The target is a DUF2158 domain-containing protein from Gammaproteobacteria, possibly a single domain of the full protein.

Target sequence: MIEIGRIGLIESGDEIGCQVKVVNDSENTDGFLILTGKNLRDPKVEAFDGWVENEKELSGYFEESKWVIKWL

Starting antibody Fv, with the heavy and light chains each numbered sequentially: VH: QVQLLQSGAELVRPGASVTLSCKASGYSFTAYNIHWVKQTPVRGLDWIGAFNPFRGTSASNQKVKGRAILTADKSSSTAYMELRSLTSEDSAVYYCTRGHLSKILAVWGTGTTVTVSS VL: DVLMTQTPLSLPVSLGGQASISCRSSQSLLDSDGDNYLEWYLQKPGQSPKLLIYKASNRDSGVPDRFSGSGSGTDFTLKISRVETEDLGVYYCFQSLHDPLTFGGGTKLEIK

None of these antibodies was made or assayed, so every structure and binding effect described here is a prediction.

## Variant 1: heavy A31N

The first edit, heavy A31N in CDR-H1, was predicted to destabilize the complex severely. In the starting design, which served as the first template, heavy A31 rested against Y61 on a target helix and made a backbone-to-backbone hydrogen bond with W51 on a target strand. With asparagine there, the calculation could not place the antibody reliably, so there were no new contacts to interpret.

A backbone hydrogen bond holds two chains close together and can leave little room for a side chain. Alanine's methyl group probably suited this spot where a larger amide did not. The template stayed as it was.

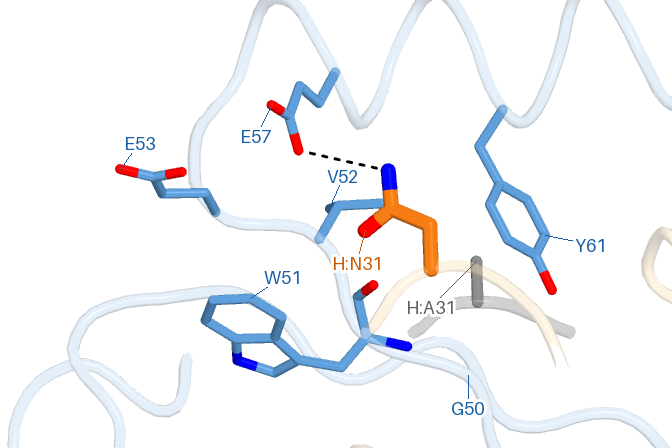
Heavy A31N near target W51, V52 and Y61, with the old side chain in gray, the new one in orange and target residues in blue. Here and below, any dashes link polar atoms that lie close in one sampled model; the text counts only contacts that most of the models share.

## Variant 2: heavy H100G

Heavy H100G, in CDR-H3, was disfavored by the calculation. The histidine had hydrogen-bonded to target E15 and Y61 while lying against E15 and F48. Glycine kept only a glancing contact with F48. Next door, heavy L101 gained contact with target E15 and lost it with E46.

Histidine offers both a flat ring for packing and nitrogens for hydrogen bonding, a useful combination where aromatic and acidic residues meet. Glycine removes both and also makes a loop more flexible. Any of these effects could have contributed, and the histidine was retained.

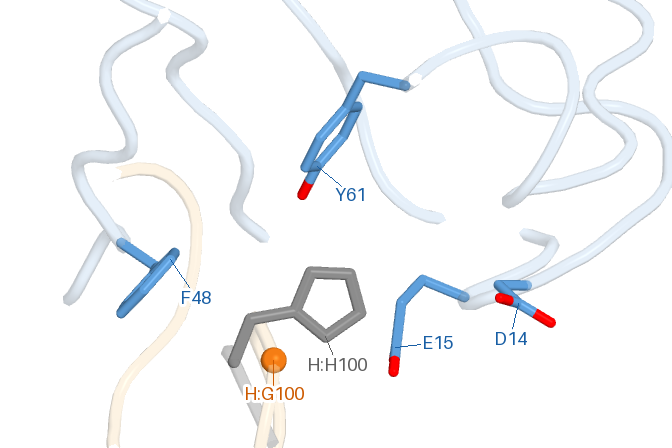
Heavy H100G with target D14, E15, F48 and Y61.

## Variant 3: heavy K103W

With heavy K103W, also in CDR-H3, the antibody was predicted to bind more weakly. The lysine had formed a salt bridge with E46 in a target loop, whereas tryptophan only grazed that residue. A large ring can help when it has a surface to cover, but this one found almost none and had no positive charge to offer the glutamate. Giving up the ion pair for so little was the likely cost, and the edit was dropped.

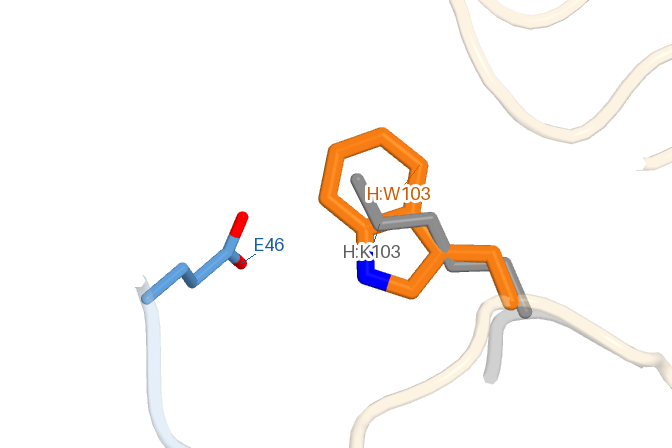
Heavy K103W with target E46.

## Variant 4: light D35P

Light D35P, in CDR-L1, was predicted to stabilize the complex. Neither the aspartate nor the proline made lasting contact with the target, and the differences appeared elsewhere. Light K55 gained a salt bridge with target E15, while light D33 lost its packing and salt bridge with target K38.

That trade alone did not explain the gain. Proline restricts the backbone and may have changed how the loop sat. The edit also removed a negative charge from an antibody facing a largely acidic surface. Either effect would be indirect, showing how a residue can matter without touching the target. This variant became the template.

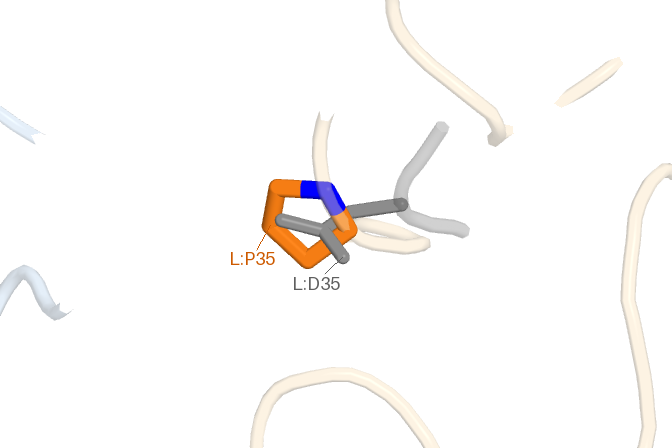
Light D35P, with no target residue close enough to be drawn.

## Variant 5: heavy F54W

In CDR-H2, heavy F54W was expected to hurt binding. In the new template, the phenylalanine packed against target T29, L33, D49 and W51, and tryptophan reached exactly the same residues. The contacts therefore offered no clear explanation. One possibility is that the phenyl ring already filled the available space, so the larger indole fitted less comfortably without finding a new partner. The template kept its phenylalanine.

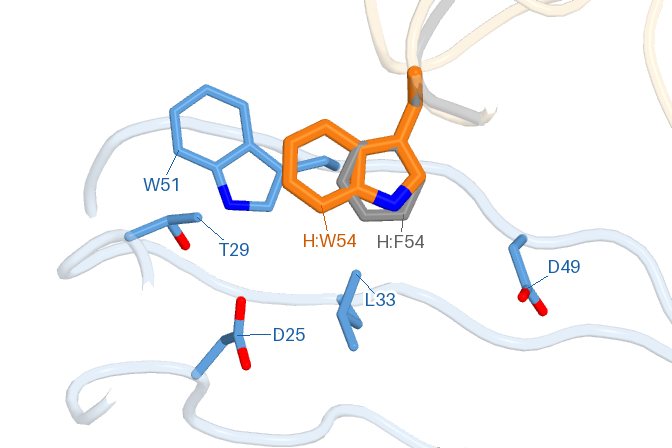
Heavy F54W with target D25, T29, L33, D49 and W51.

## Variant 6: heavy A31N

Heavy A31N was tried again, now alongside light D35P, and was strongly disfavored by the calculation. In this template the alanine still lay against target Y61, although its backbone hydrogen bond with W51 was no longer evident. Asparagine again left the antibody without a dependable position on the target. The repeat suggested a local problem at heavy position 31 that the light-chain edit did nothing to relieve. Alanine stayed.

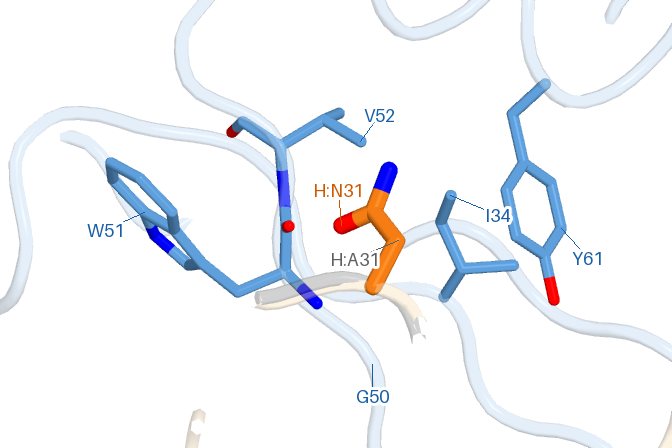
Heavy A31N laid onto the template's pose, with target I34, G50, W51, V52 and Y61.

## Variant 7: heavy A31I

Heavy A31I was predicted to make the antibody bind far more weakly. Alanine's contact with target Y61 gave way to a model too uncertain to read.

Isoleucine is nonpolar and might seem a good partner for a tyrosine ring, so this result helped interpret the asparagine variants. Polarity alone could not account for both substitutions. What they shared was greater bulk than alanine, which made limited space the simplest inference. The template was unchanged.

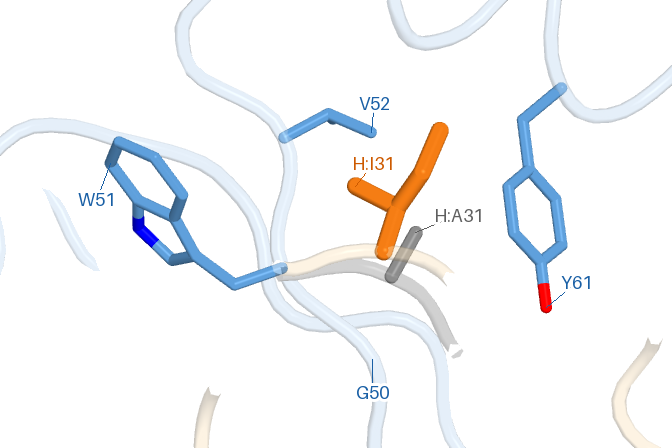
Heavy A31I with target G50, W51, V52 and Y61.

## Variant 8: heavy N33Y

For heavy N33Y, in CDR-H1, the prediction was a large destabilization of the complex. The asparagine had packed against F48 on a target strand, and tyrosine did so too, with no additional partner.

Two aromatic rings can pack well together, but only at a suitable distance and angle. The bulkier tyrosine may have crowded the neighboring antibody loops, although the contacts themselves did not reveal why the penalty was so great. The edit was not carried forward.

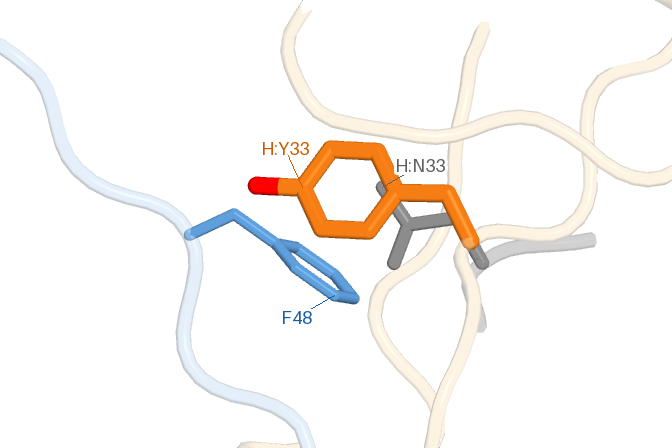
Heavy N33Y with target F48.

## Variant 9: heavy Y32H

The calculation disfavored heavy Y32H, one position earlier in the same loop. Both the tyrosine and the histidine lay against target Y61, so the partner did not change. Histidine's ring is smaller and more polar, however, and it may have covered Y61 less effectively. Keeping a contact does not guarantee keeping its quality. Tyrosine remained in the template.

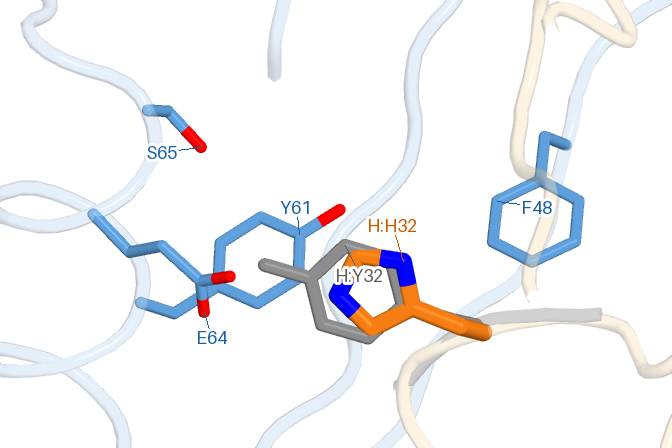
Heavy Y32H with target F48, Y61, E64 and S65.

## Variant 10: heavy L101I

Heavy L101I, in CDR-H3, was predicted to make the antibody bind more tightly. Leucine had packed against target T36, G37, E46, A47 and F48. Isoleucine kept these except G37 and also reached E15. Meanwhile, heavy H100 gained packing against target T36 but lost its hydrogen bond to E15, and the salt bridge between light K55 and target E15 disappeared.

Leucine and isoleucine are the same size, but isoleucine branches closer to the backbone. That shape may have seated it and the neighboring histidine better against the target, enough to outweigh the lost polar contacts. The new template carried both light D35P and heavy L101I.

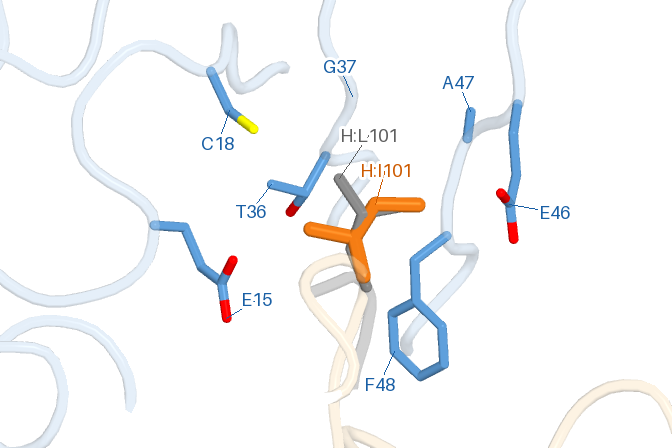
Heavy L101I with target E15, C18, T36, G37, E46, A47 and F48.

## Variant 11: heavy Y32H

Repeated on this template, heavy Y32H was expected to hurt binding badly. Histidine again preserved the packing against target Y61, but this time changes appeared in CDR-H3. Heavy H100 lost its packing against target T36 and F48 and its hydrogen bond to Y61. Light K55 regained its salt bridge with target E15, which evidently did not compensate.

Heavy Y32 and H100 both touched target Y61 in the template, so the tyrosine may have helped hold this cluster in place. That could explain why the same edit cost more here than before. It was again set aside.

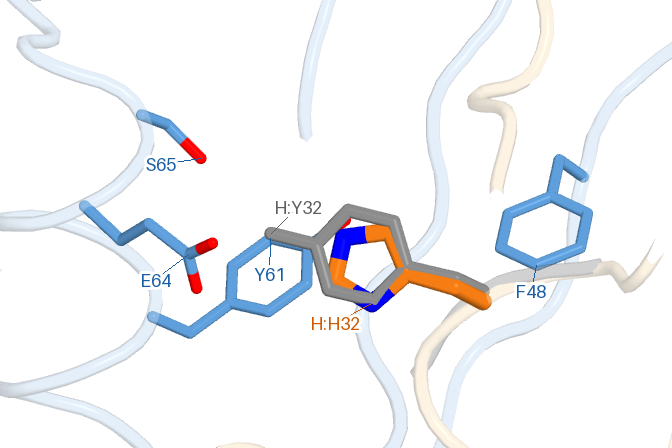
Heavy Y32H in the heavy L101I background, with target F48, Y61, E64 and S65.

## Variant 12: heavy F54I

Heavy F54I was predicted to destabilize the complex greatly. Phenylalanine had nestled among target T29, L33, D49 and W51, but with isoleucine no trustworthy binding arrangement emerged.

Isoleucine is hydrophobic too, yet it is shorter and lacks a flat face. Taken with the tryptophan variant, this suggested that the site needed a particular shape, with a larger ring tolerated better than no ring and phenylalanine preferred to both. The template did not change.

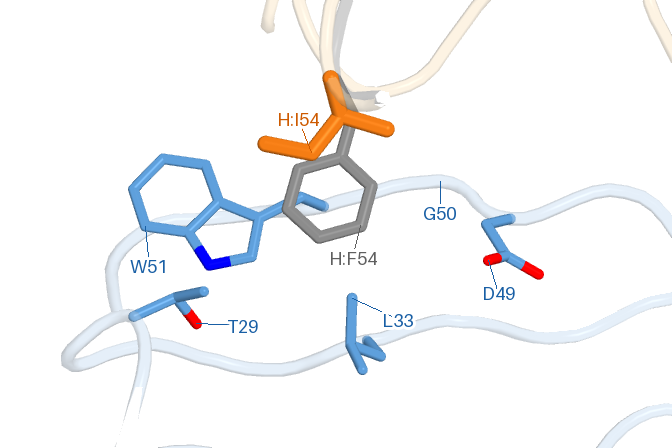
Heavy F54I with target T29, L33, D49, G50 and W51.

## Variant 13: heavy S28P

Weaker binding was predicted for heavy S28P, in CDR-H1. Serine had hydrogen-bonded to E57 on a target helix, while proline packed against E57 and V52 instead. Elsewhere, heavy A31 recovered its backbone hydrogen bond with target W51, and heavy H100 recovered its hydrogen bond to target E15.

Although the variant gained contacts, it still fell behind the template. The serine hydroxyl may have been a better partner for the glutamate, or proline may have strained the loop. Serine was kept.

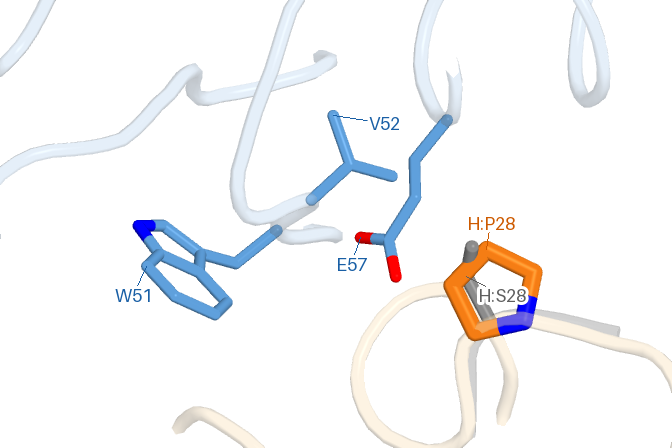
Heavy S28P with target W51, V52 and E57.

## Variant 14: heavy Y32E

Heavy Y32E was heavily disfavored by the calculation. The tyrosine had packed against target Y61, and with glutamate the antibody's placement became uncertain. The edit removed an aromatic ring and introduced a negative charge near target E64, so both lost packing and repulsion were plausible. Together with the histidine variants, it pointed to a preference for tyrosine's broad, uncharged ring. The edit was discarded.

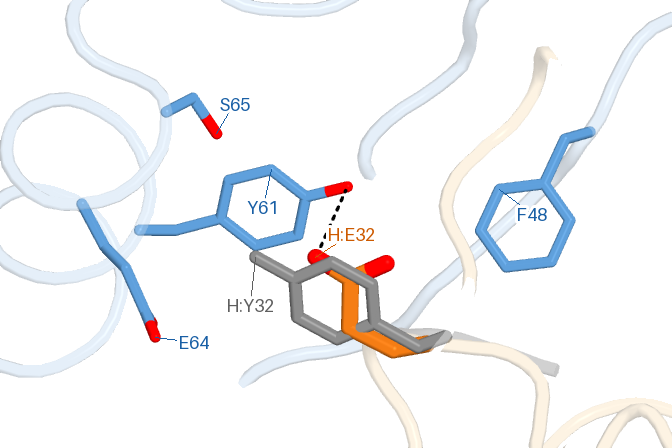
Heavy Y32E with target F48, Y61, E64 and S65.

## Variant 15: heavy K103Y

Heavy K103Y was expected to hurt binding substantially. The salt bridge with target E46 vanished, and tyrosine merely brushed target E15. Heavy H100 also lost its packing against target T36 and F48. Heavy A31 regained its backbone hydrogen bond with target W51 and light D31 gained packing against target K38, but these were not enough.

As with tryptophan, a neutral aromatic appeared to be a poor substitute for lysine's charge, and here the neighboring packing suffered too. The template was retained.

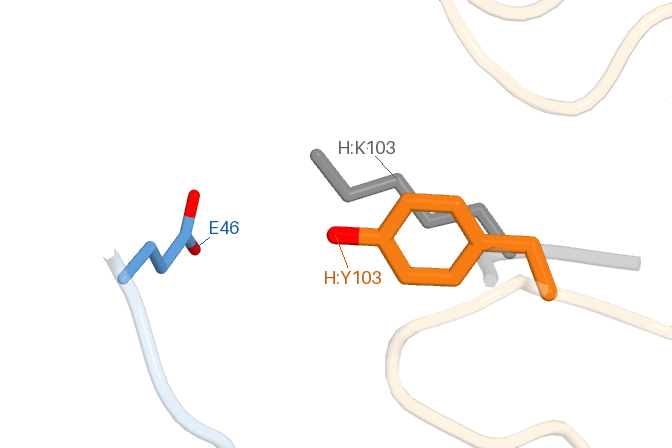
Heavy K103Y with target E46.

## What the predictions favor

The best design overall was variant 10, heavy L101I/light D35P. It was predicted to bind much more tightly than the starting antibody, with moderate confidence in its modelled interface.

Final sequence: VH: QVQLLQSGAELVRPGASVTLSCKASGYSFTAYNIHWVKQTPVRGLDWIGAFNPFRGTSASNQKVKGRAILTADKSSSTAYMELRSLTSEDSAVYYCTRGHISKILAVWGTGTTVTVSS VL: DVLMTQTPLSLPVSLGGQASISCRSSQSLLDSDGPNYLEWYLQKPGQSPKLLIYKASNRDSGVPDRFSGSGSGTDFTLKISRVETEDLGVYYCFQSLHDPLTFGGGTKLEIK

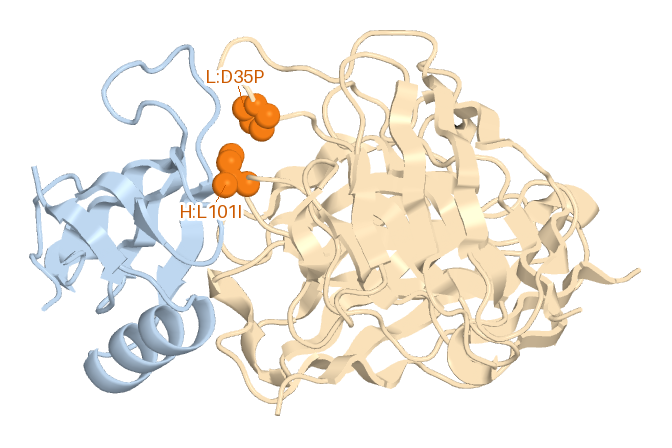
The final complex, with the target in pale blue, the antibody in pale orange and the side chains that differ from the start as orange spheres.

The heavy chain carried most of the modelled interface, and the predictions favored closely fitted side chains around target F48, W51 and Y61. These were a small alanine at heavy 31, tyrosine at 32, a compact asparagine at 33 and phenylalanine at 54. In CDR-H3 they favored histidine at 100, for packing and a hydrogen bond to target Y61, and isoleucine at 101.

The target's acidic residues were matched by positive charges or hydrogen-bond donors. Heavy K103 paired with E46 and heavy S28 with E57, and replacing either was disfavored. Heavy R55 with target D49, heavy R98 with target E64 and heavy S102 with target E15 followed the same pattern, but were never varied. Also untested were the hydrogen bonds from heavy T30 and N52 to the target backbone at W51 and D49, respectively. On the light chain, D33 and Y37 engaged target K38 in the final model, and proline was favored over aspartate at 35 without touching the target.

The predictions argued against adding bulk at heavy 31 or 33, shrinking the ring or introducing an acid at 32, and exchanging the phenyl ring at 54 for a larger or branched side chain. They also argued against putting proline at heavy 28, stripping the side chain from heavy 100, or trading the positive charge at heavy 103 for an aromatic ring.